Student: The target is a signal recognition particle protein from Hyphomicrobiales: MKGILTAIAVFGFCTAAQASDVKSSQLANRLGSVLASEEACGLTYDQGAIEKFISANVAADDMSFPSMLDVMTNGNRVSLERMSPSQKTAHCTQVRRVAKSYKFVN

The starting binder is this nanobody: EVQLVESGGGVVQPGGSLRLSCAASGFTSGNYYDYWYRQAAGIERELIARIDPRDSAKYVDSVKGRFTISRDNSENTMYLQMNSLRAEDTGLYYCAKIIIIGVPNFELIWGQGTLVTVSS

Backbone model:
């Protein structure tokens, strides 16, 4: 018998959970930037479209997402207030394109 | 670098009170959004209180009317006054603060936590 090495990799199950947390955090970061920019960029979002976006992209049992989104939105709001006029122009140009892609605006 | 240090945790009987403090050291930035979270064993960390740049506070329903977040901007210290404590309030309490690290970048920084145990 050639000595079969059986390795039980318990860590493999933990990596799936970590990947889900990273995706949720990355989404909260992007959405938070877009939501914080609504007023600052002179946009008006469709509230139903926001709900639909969250329902399609966030797991129903992900109770950490609302608080992560709140933090990301608040941090982006503070950062927006510190942008120069040129920085704000560049930011709002891109936010408008992203908001359209998310169907928040026409 | 910026550090947050919580204090004031301990063991208390149901109905009792505790006052938690969160001192910031190494800060040179303004005060923006400050938070208190808690974590009971085996569950996710829960946001329980927030104070905004205008010193306006918001709370989750389970602590509203019992807990009060406040801060002293001149001392870079925030507080959580906890009254009418219940066994369900047992957990590790964290403060957190938004800091600007370079526009448009920001971070949420965390303290190490202070343990609150409510038991008869």
């Amino acid at each position: 018998m050639k000595g079969i090495l059986t390795a039980i990799a318990v860590f493999g199950f933990c990596t799936a959970a970590q990947a889900s947390d990273v995706k949720s955090s990355q989404l909260a970061n992007r959405l938070g930037s877009v939501l914080a920019s609504e007023e600052a960029c002179g946009l008006t979002y469709d509230q139903g479209a926001i709900e639909k976006f969250i329902s399609a992209n966030v797991a129903a049992d992900d109770m950490s997402f609302p608080s992560m989104l709140d933090v990301m939105t608040n941090g982006n709001r503070v950062s927006l207030e510190r942008m120069s006029p040129s920085q704000k122009t560049a930011h709002c140009t891109q936010v408008r394109r992203v908001a359209k892609s998310y169907k928040f605006v026409n | 670098e910026v550090q947050l240090v919580e204090s004031g945790g301990g063991v208390v009987q149901p109905g009792g009170s505790l006052r938690l403090s969160c001192a910031a050291s190494g800060f040179t930035s303004g005060n923006y959004y400050d938070y208190w979270y808690r974590q009971a064993a085996g569950i996710e960390r829960e946001l329980i209180a927030r104070i905004d740049p205008r010193d306006s506070a918001k709370y989750v329903d389970s602590v509203k009317g019992r807990f009060t977040i406040s801060r002293d901007n001149s001392e870079n210290t925030m507080y959580l006054q906890m009254n009418s404590l219940r066994a369900e309030d047992t957990g590790l309490y964290y403060c957190a603060k938004i800091i600007i690290i370079g526009v448009p970048n920001f971070e949420l920084i965390w303290g190490q936590g202070t343990l609150v145990t409510v038991s008869s």

Tutor: All structures and binding outcomes here are computational estimates, and none has been measured.

Student: The binder's Phe106, in CDR3, rests against target Met72, Gly75 and Asn76. With F106H, would the complex be more or less stable?

Tutor: Far less stable, by prediction. No reliable pose emerges, perhaps because histidine is too polar for this patch.

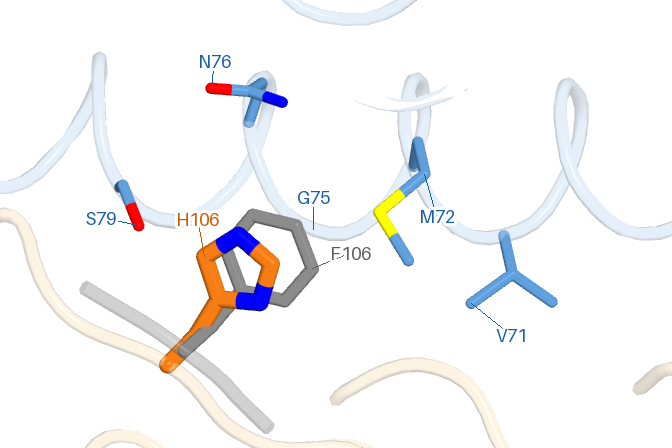
F106H overlaid on the earlier pose, old side chain gray and new orange, with target Met72, Gly75 and Asn76 in blue. The close-ups each come from a single predicted structure, whose polar contacts are dashed; the discussion ignores those that don't recur across predictions.

Student: Asp34, in CDR1, has no lasting target contact. Is the D34M mutant expected to keep, gain or lose binding?

Tutor: It is expected to gain, and becomes the incumbent, our best so far. Methionine makes no lasting contact either, so contacts don't explain this.

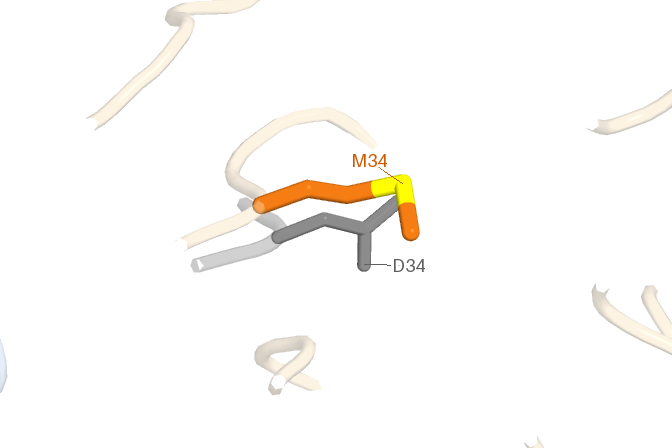
D34M, with no target residue close enough to draw.

Student: Binder Tyr35 hydrogen-bonds to target Asp70 and Asn74 and leans on Val71. Does Y35S hold on as well as before?

Tutor: No, it is predicted to hold far less well, and its placement is uncertain. Serine keeps a hydroxyl but probably lacks the reach.

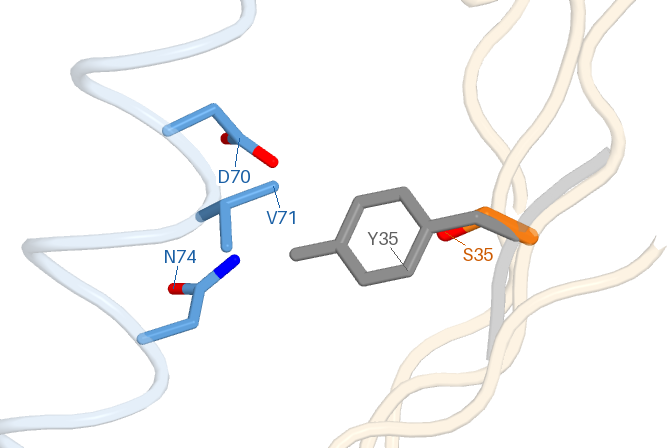
Y35S overlaid on the earlier pose, beside target Asp70, Val71 and Asn74.

Student: Binder Tyr32 touches target Val78, while binder Ile100 covers target Val78, Ser79 and Arg82. The binder's Pro104 has a backbone hydrogen bond to target Ser79, and its Arg54 has no steady partner. Do Y32N, R54G, I100V and P104G together improve on the incumbent?

Tutor: Yes, a predicted improvement, and all four carry forward. Val100 keeps isoleucine's partners, Asn32 grazes target Val78, Gly104 grazes target Ser79 and Met83, and Gly54 stays unengaged. These contacts don't explain the gain, and no single swap earns the credit.

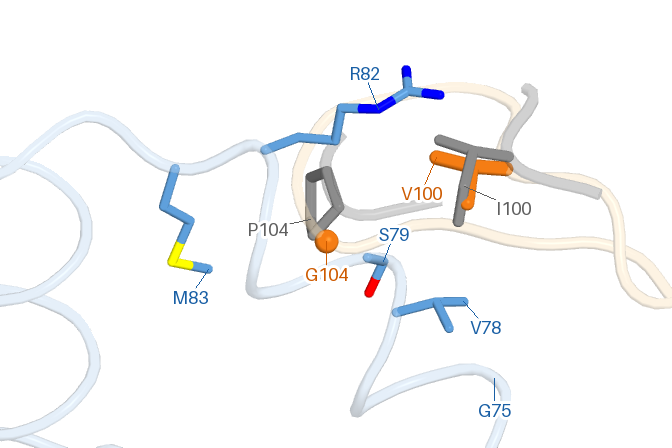
I100V and P104G, with target Val78, Ser79, Arg82 and Met83.

Student: Ala57, in CDR2, has no regular target partner. Is A57T a poorer binder than the incumbent?

Tutor: No, it is modelled as equivalent, so the incumbent stays. The pose shifts, but threonine finds no partner either.

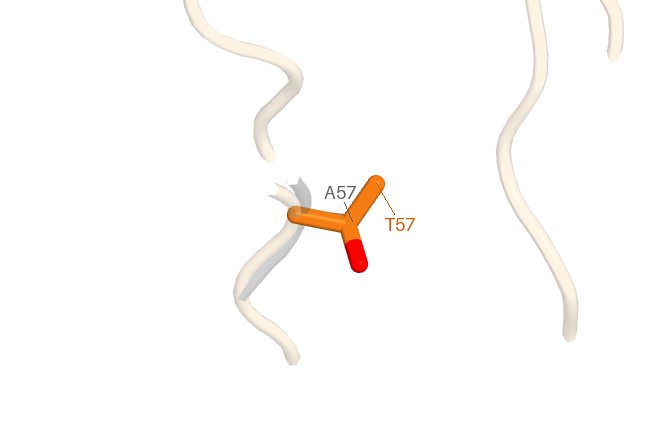
A57T, with the old binder overlaid on the new pose and no target residue nearby.

Student: Binder Tyr33 meets target Asn74 and Val78 and hydrogen-bonds to Arg77, while binder Arg50 forms a salt bridge with target Asp70. Could Y33W and R50H, plus Y35L and F106Y at the aromatic contacts we've discussed, weaken the interaction?

Tutor: Yes, weakening is predicted, with a different pose. Trp33 meets target Val71, Asn74 and Gly75, His50 meets target Ser67 and Val71, and Leu35 brushes target Met68. Tyr106 hydrogen-bonds to target Ser25 and Gln26. The new contacts apparently can't replace the old network.

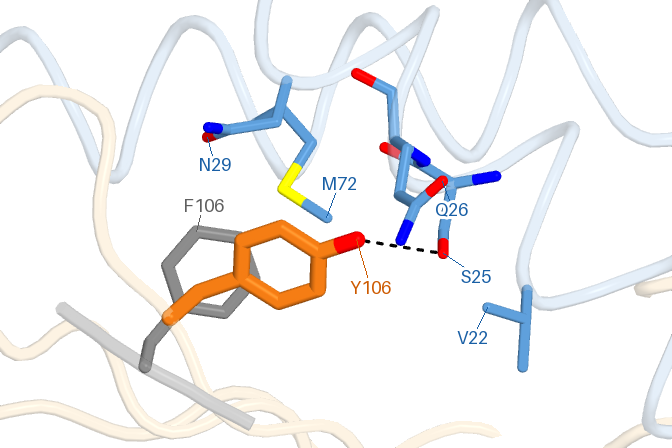
F106Y near target Ser25, Gln26, Asn29 and Met72, with the old binder overlaid on the new pose.

Student: Binder Ile98 lies against target Asn74 and Gly75, and binder Tyr33, Val100 and Gly104 line the target between Asn74 and Met83. With Y33S, I98T, V100H and G104T, would the complex be more or less stable?

Tutor: Much less stable in the model, with no dependable pose. Lost nonpolar packing is a plausible cause, though the swaps can't be separated.

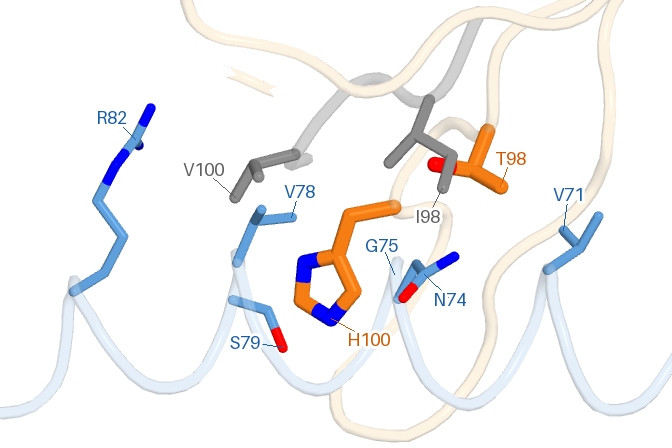
I98T and V100H overlaid on the earlier pose, near target Asn74, Gly75, Val78 and Arg82.

Student: Back to binder Tyr35 and its hydrogen bonds to target Asp70 and Asn74. Should Y35R keep, gain or lose binding?

Tutor: A large loss is expected, and no convincing pose forms. Arginine might seem to suit target Asp70, but charge apparently can't substitute for the ring's shape.

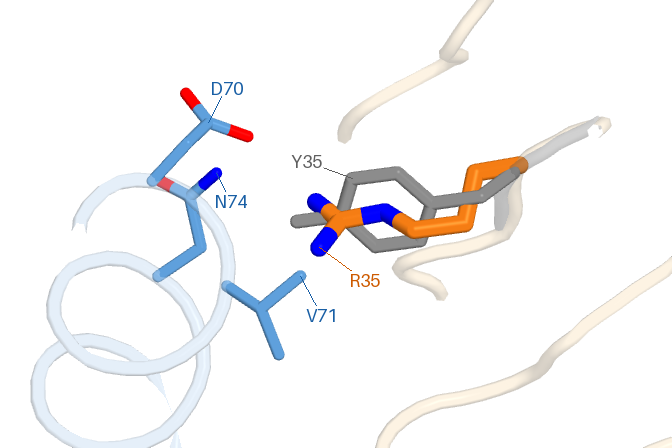
Y35R overlaid on the earlier pose, beside target Asp70, Val71 and Asn74.

Student: Binder Val103 and Gly104 sit by target Met83, while binder Tyr33 and Arg50 engage target Arg77 and Asp70. Does the Y33N, R50Q, V103H, G104F mutant hold on as well?

Tutor: No, its computed hold is far weaker, with no clear placement. Removing a ring and a charge while adding bulk to CDR3 could all contribute.

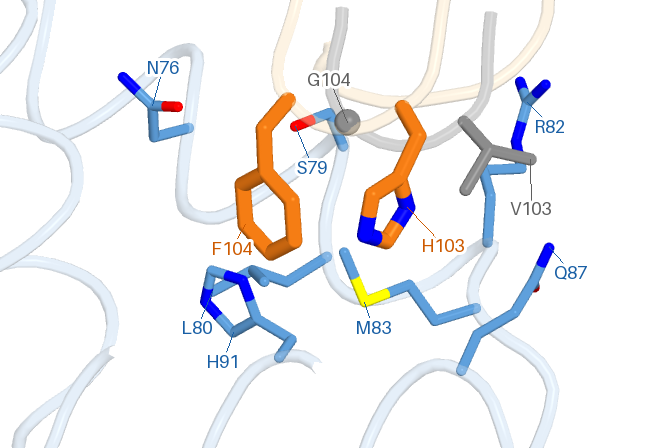
G104F and V103H overlaid on the earlier pose, near target Ser79, Met83 and Gln87.

Student: Binder Val103 rests on target Met83. Is V103P predicted to improve on the incumbent?

Tutor: Yes, greatly, and it becomes the incumbent. Pro103 nestles against target Arg82, Met83 and Gln87. Its compact ring probably fits this surface while stiffening the loop.

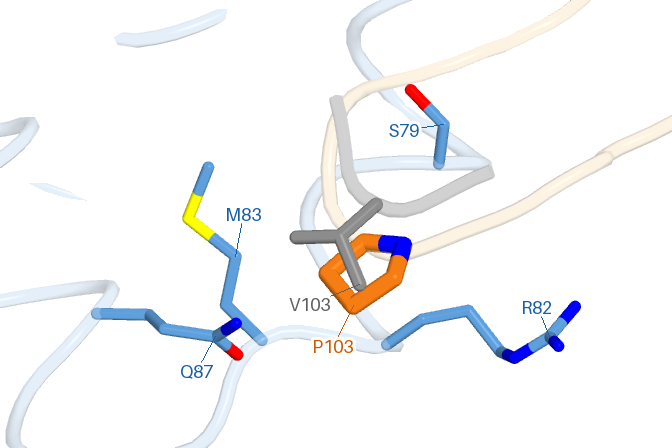
V103P, with target Ser79, Arg82, Met83 and Gln87.

Student: Take Y35R, R50Y, P103D and F106V, which replace that proline and the binder's contacts with target Asp70 and Met72. Is this a poorer binder?

Tutor: Yes, far poorer by prediction, without a trustworthy pose. Y35R alone does similar harm, so the other swaps' roles are unclear.

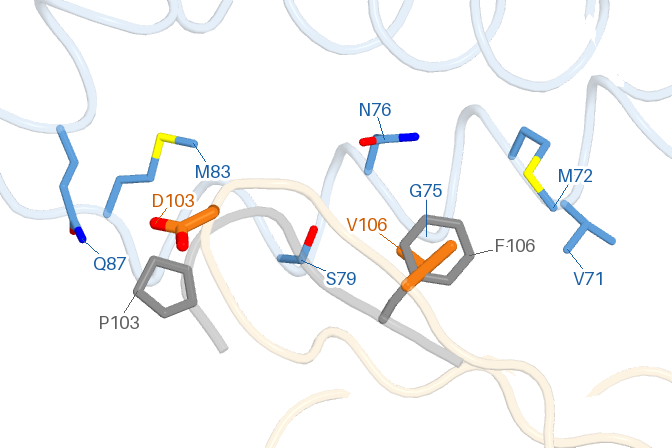
F106V and P103D overlaid on the earlier pose, near target Met72, Gly75, Met83 and Gln87.

Student: Ser29, in CDR1, only brushes target Arg82. Could S29R weaken the interaction?

Tutor: Unlikely; predicted binding stays similar, and the incumbent remains. Arg29 brings a like charge near target Arg82, perhaps tolerated because both side chains are flexible.

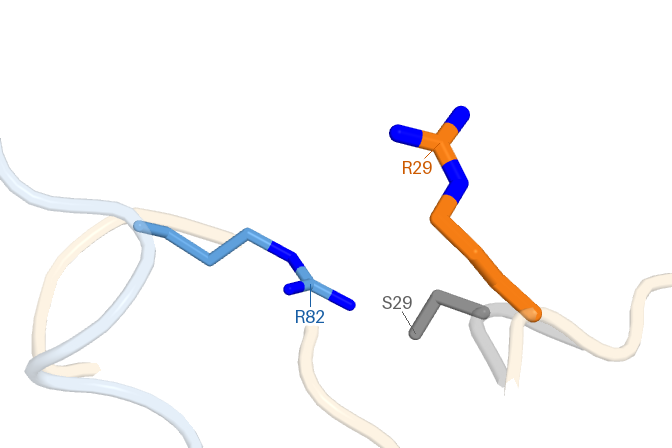
S29R, beside target Arg82.

Student: Binder Asn105 makes a backbone hydrogen bond to target Ser79. If N105H joins S29T, Y33R and F106G, at positions touching target Arg82, Val78 and Met72 respectively, is the complex more or less stable?

Tutor: Far less stable, as computed, and the pose is unresolved. Removing two aromatic rings probably costs packing, though no swap is isolated.

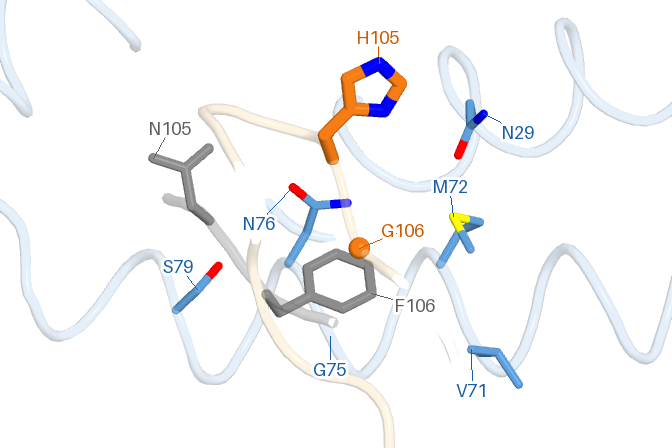
F106G and N105H overlaid on the earlier pose, near target Met72, Gly75, Asn76 and Ser79.

Student: Binder Pro103 contacts target Arg82, Met83 and Gln87. Is P103W expected to keep, gain or lose binding?

Tutor: Expect a heavy loss. Tryptophan finds no stable contact, and target Ser79 loses its packing with binder Val100 and its backbone hydrogen bond with binder Gly104. The bulky ring probably displaces the loop.

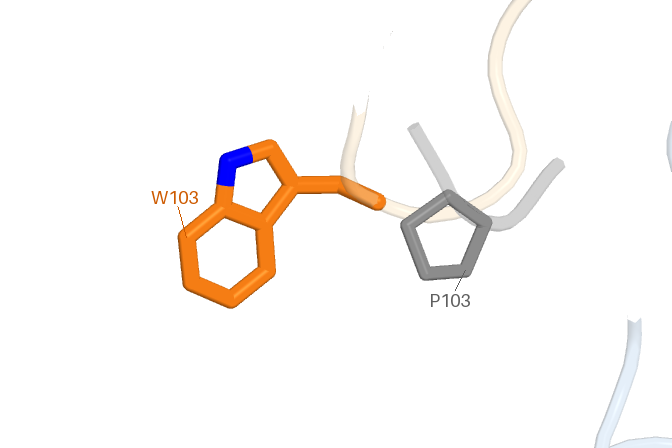
P103W, with the old binder overlaid on the new pose and no target residue nearby.

Student: Binder Arg50 has that salt bridge to target Asp70. Does R50E still hold on as well?

Tutor: Yes, about as well in the prediction, so the incumbent stands. Glu50 sits near the like-charged target Asp70, which loses its hydrogen bond to binder Tyr35. A new hydrogen bond from Glu50 to target Asn74 may compensate.

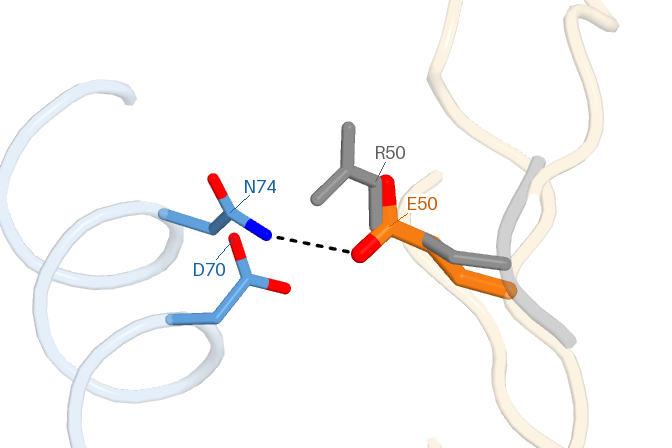
R50E, with target Asp70 and Asn74.

Student: Binder Asn105 bonds to target Ser79 through its backbone. Is N105P predicted to be an improvement?

Tutor: No, a big step backward. Proline merely grazes target Ser79, which now bonds to binder Phe106's backbone. Binder Val100 loses target Ser79, and binder Pro103 loses target Arg82 and Met83. Proline's missing amide hydrogen and restricted backbone plausibly distort the loop.

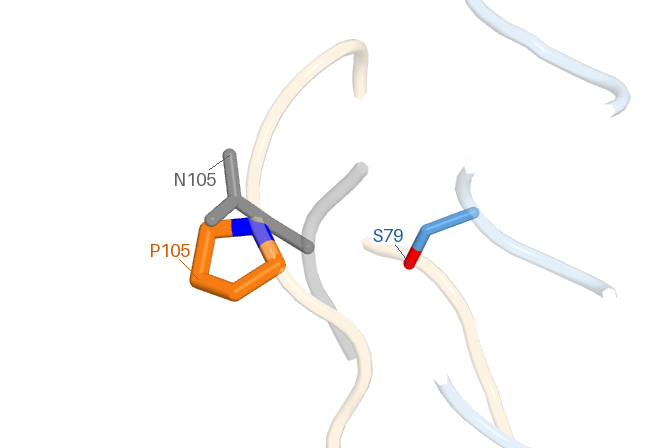
N105P, beside target Ser79.

Student: Binder Tyr35 spans target Asp70, Val71 and Asn74. Is Y35A a poorer binder than the incumbent?

Tutor: Yes, it is modelled as far poorer. Alanine makes no lasting contact, the pose shifts, and binder Tyr33 loses its hydrogen bond to target Arg77. Tyr35 therefore seems to help position its neighbours.

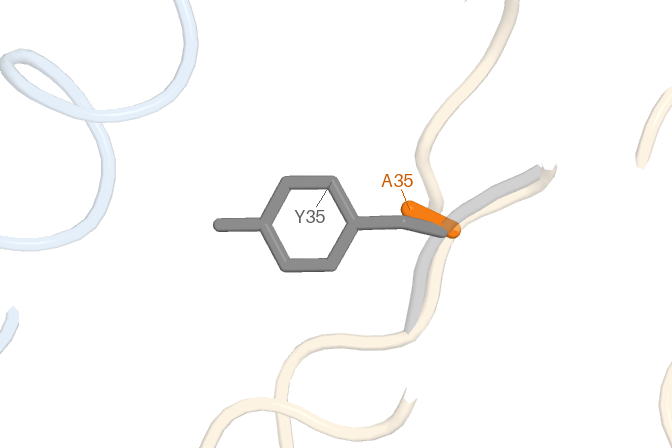
Y35A, with the old binder overlaid on the new pose and no target residue nearby.

Student: Which design is best overall?

Tutor: The one carrying Y32N, D34M, R54G, I100V, V103P and P104G. It has a confidently modelled interface and is predicted to bind far better than the start: EVQLVESGGGVVQPGGSLRLSCAASGFTSGNNYMYWYRQAAGIERELIARIDPGDSAKYVDSVKGRFTISRDNSENTMYLQMNSLRAEDTGLYYCAKIIVIGPGNFELIWGQGTLVTVSS

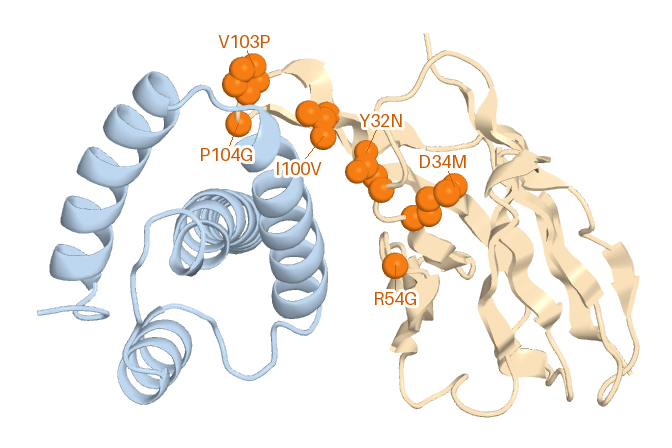
The final complex, target pale blue and binder pale orange, with changed side chains as orange spheres.

Student: What does this target want from a binder?

Tutor: The predictions favor aromatic and compact nonpolar side chains along its largely helical surface from Ser67 to Gln87. In the binder, they prefer tyrosine at 35, to both pack and hydrogen-bond, and phenylalanine at 106, over target Met72, Gly75 and Asn76. Binder Tyr33, Leu47, Ile98, Val100 and Leu108 complete the packing, though none is tested alone.

They also favor proline at binder position 103, with the backbone at 104 and 105 free to hydrogen-bond to target Ser79. Binder positions 29, 50 and 57 tolerate the single swaps tried, so the salt bridge looks replaceable. The predictions argue against small residues or arginine at 35, histidine at 106, tryptophan at 103 and proline at 105.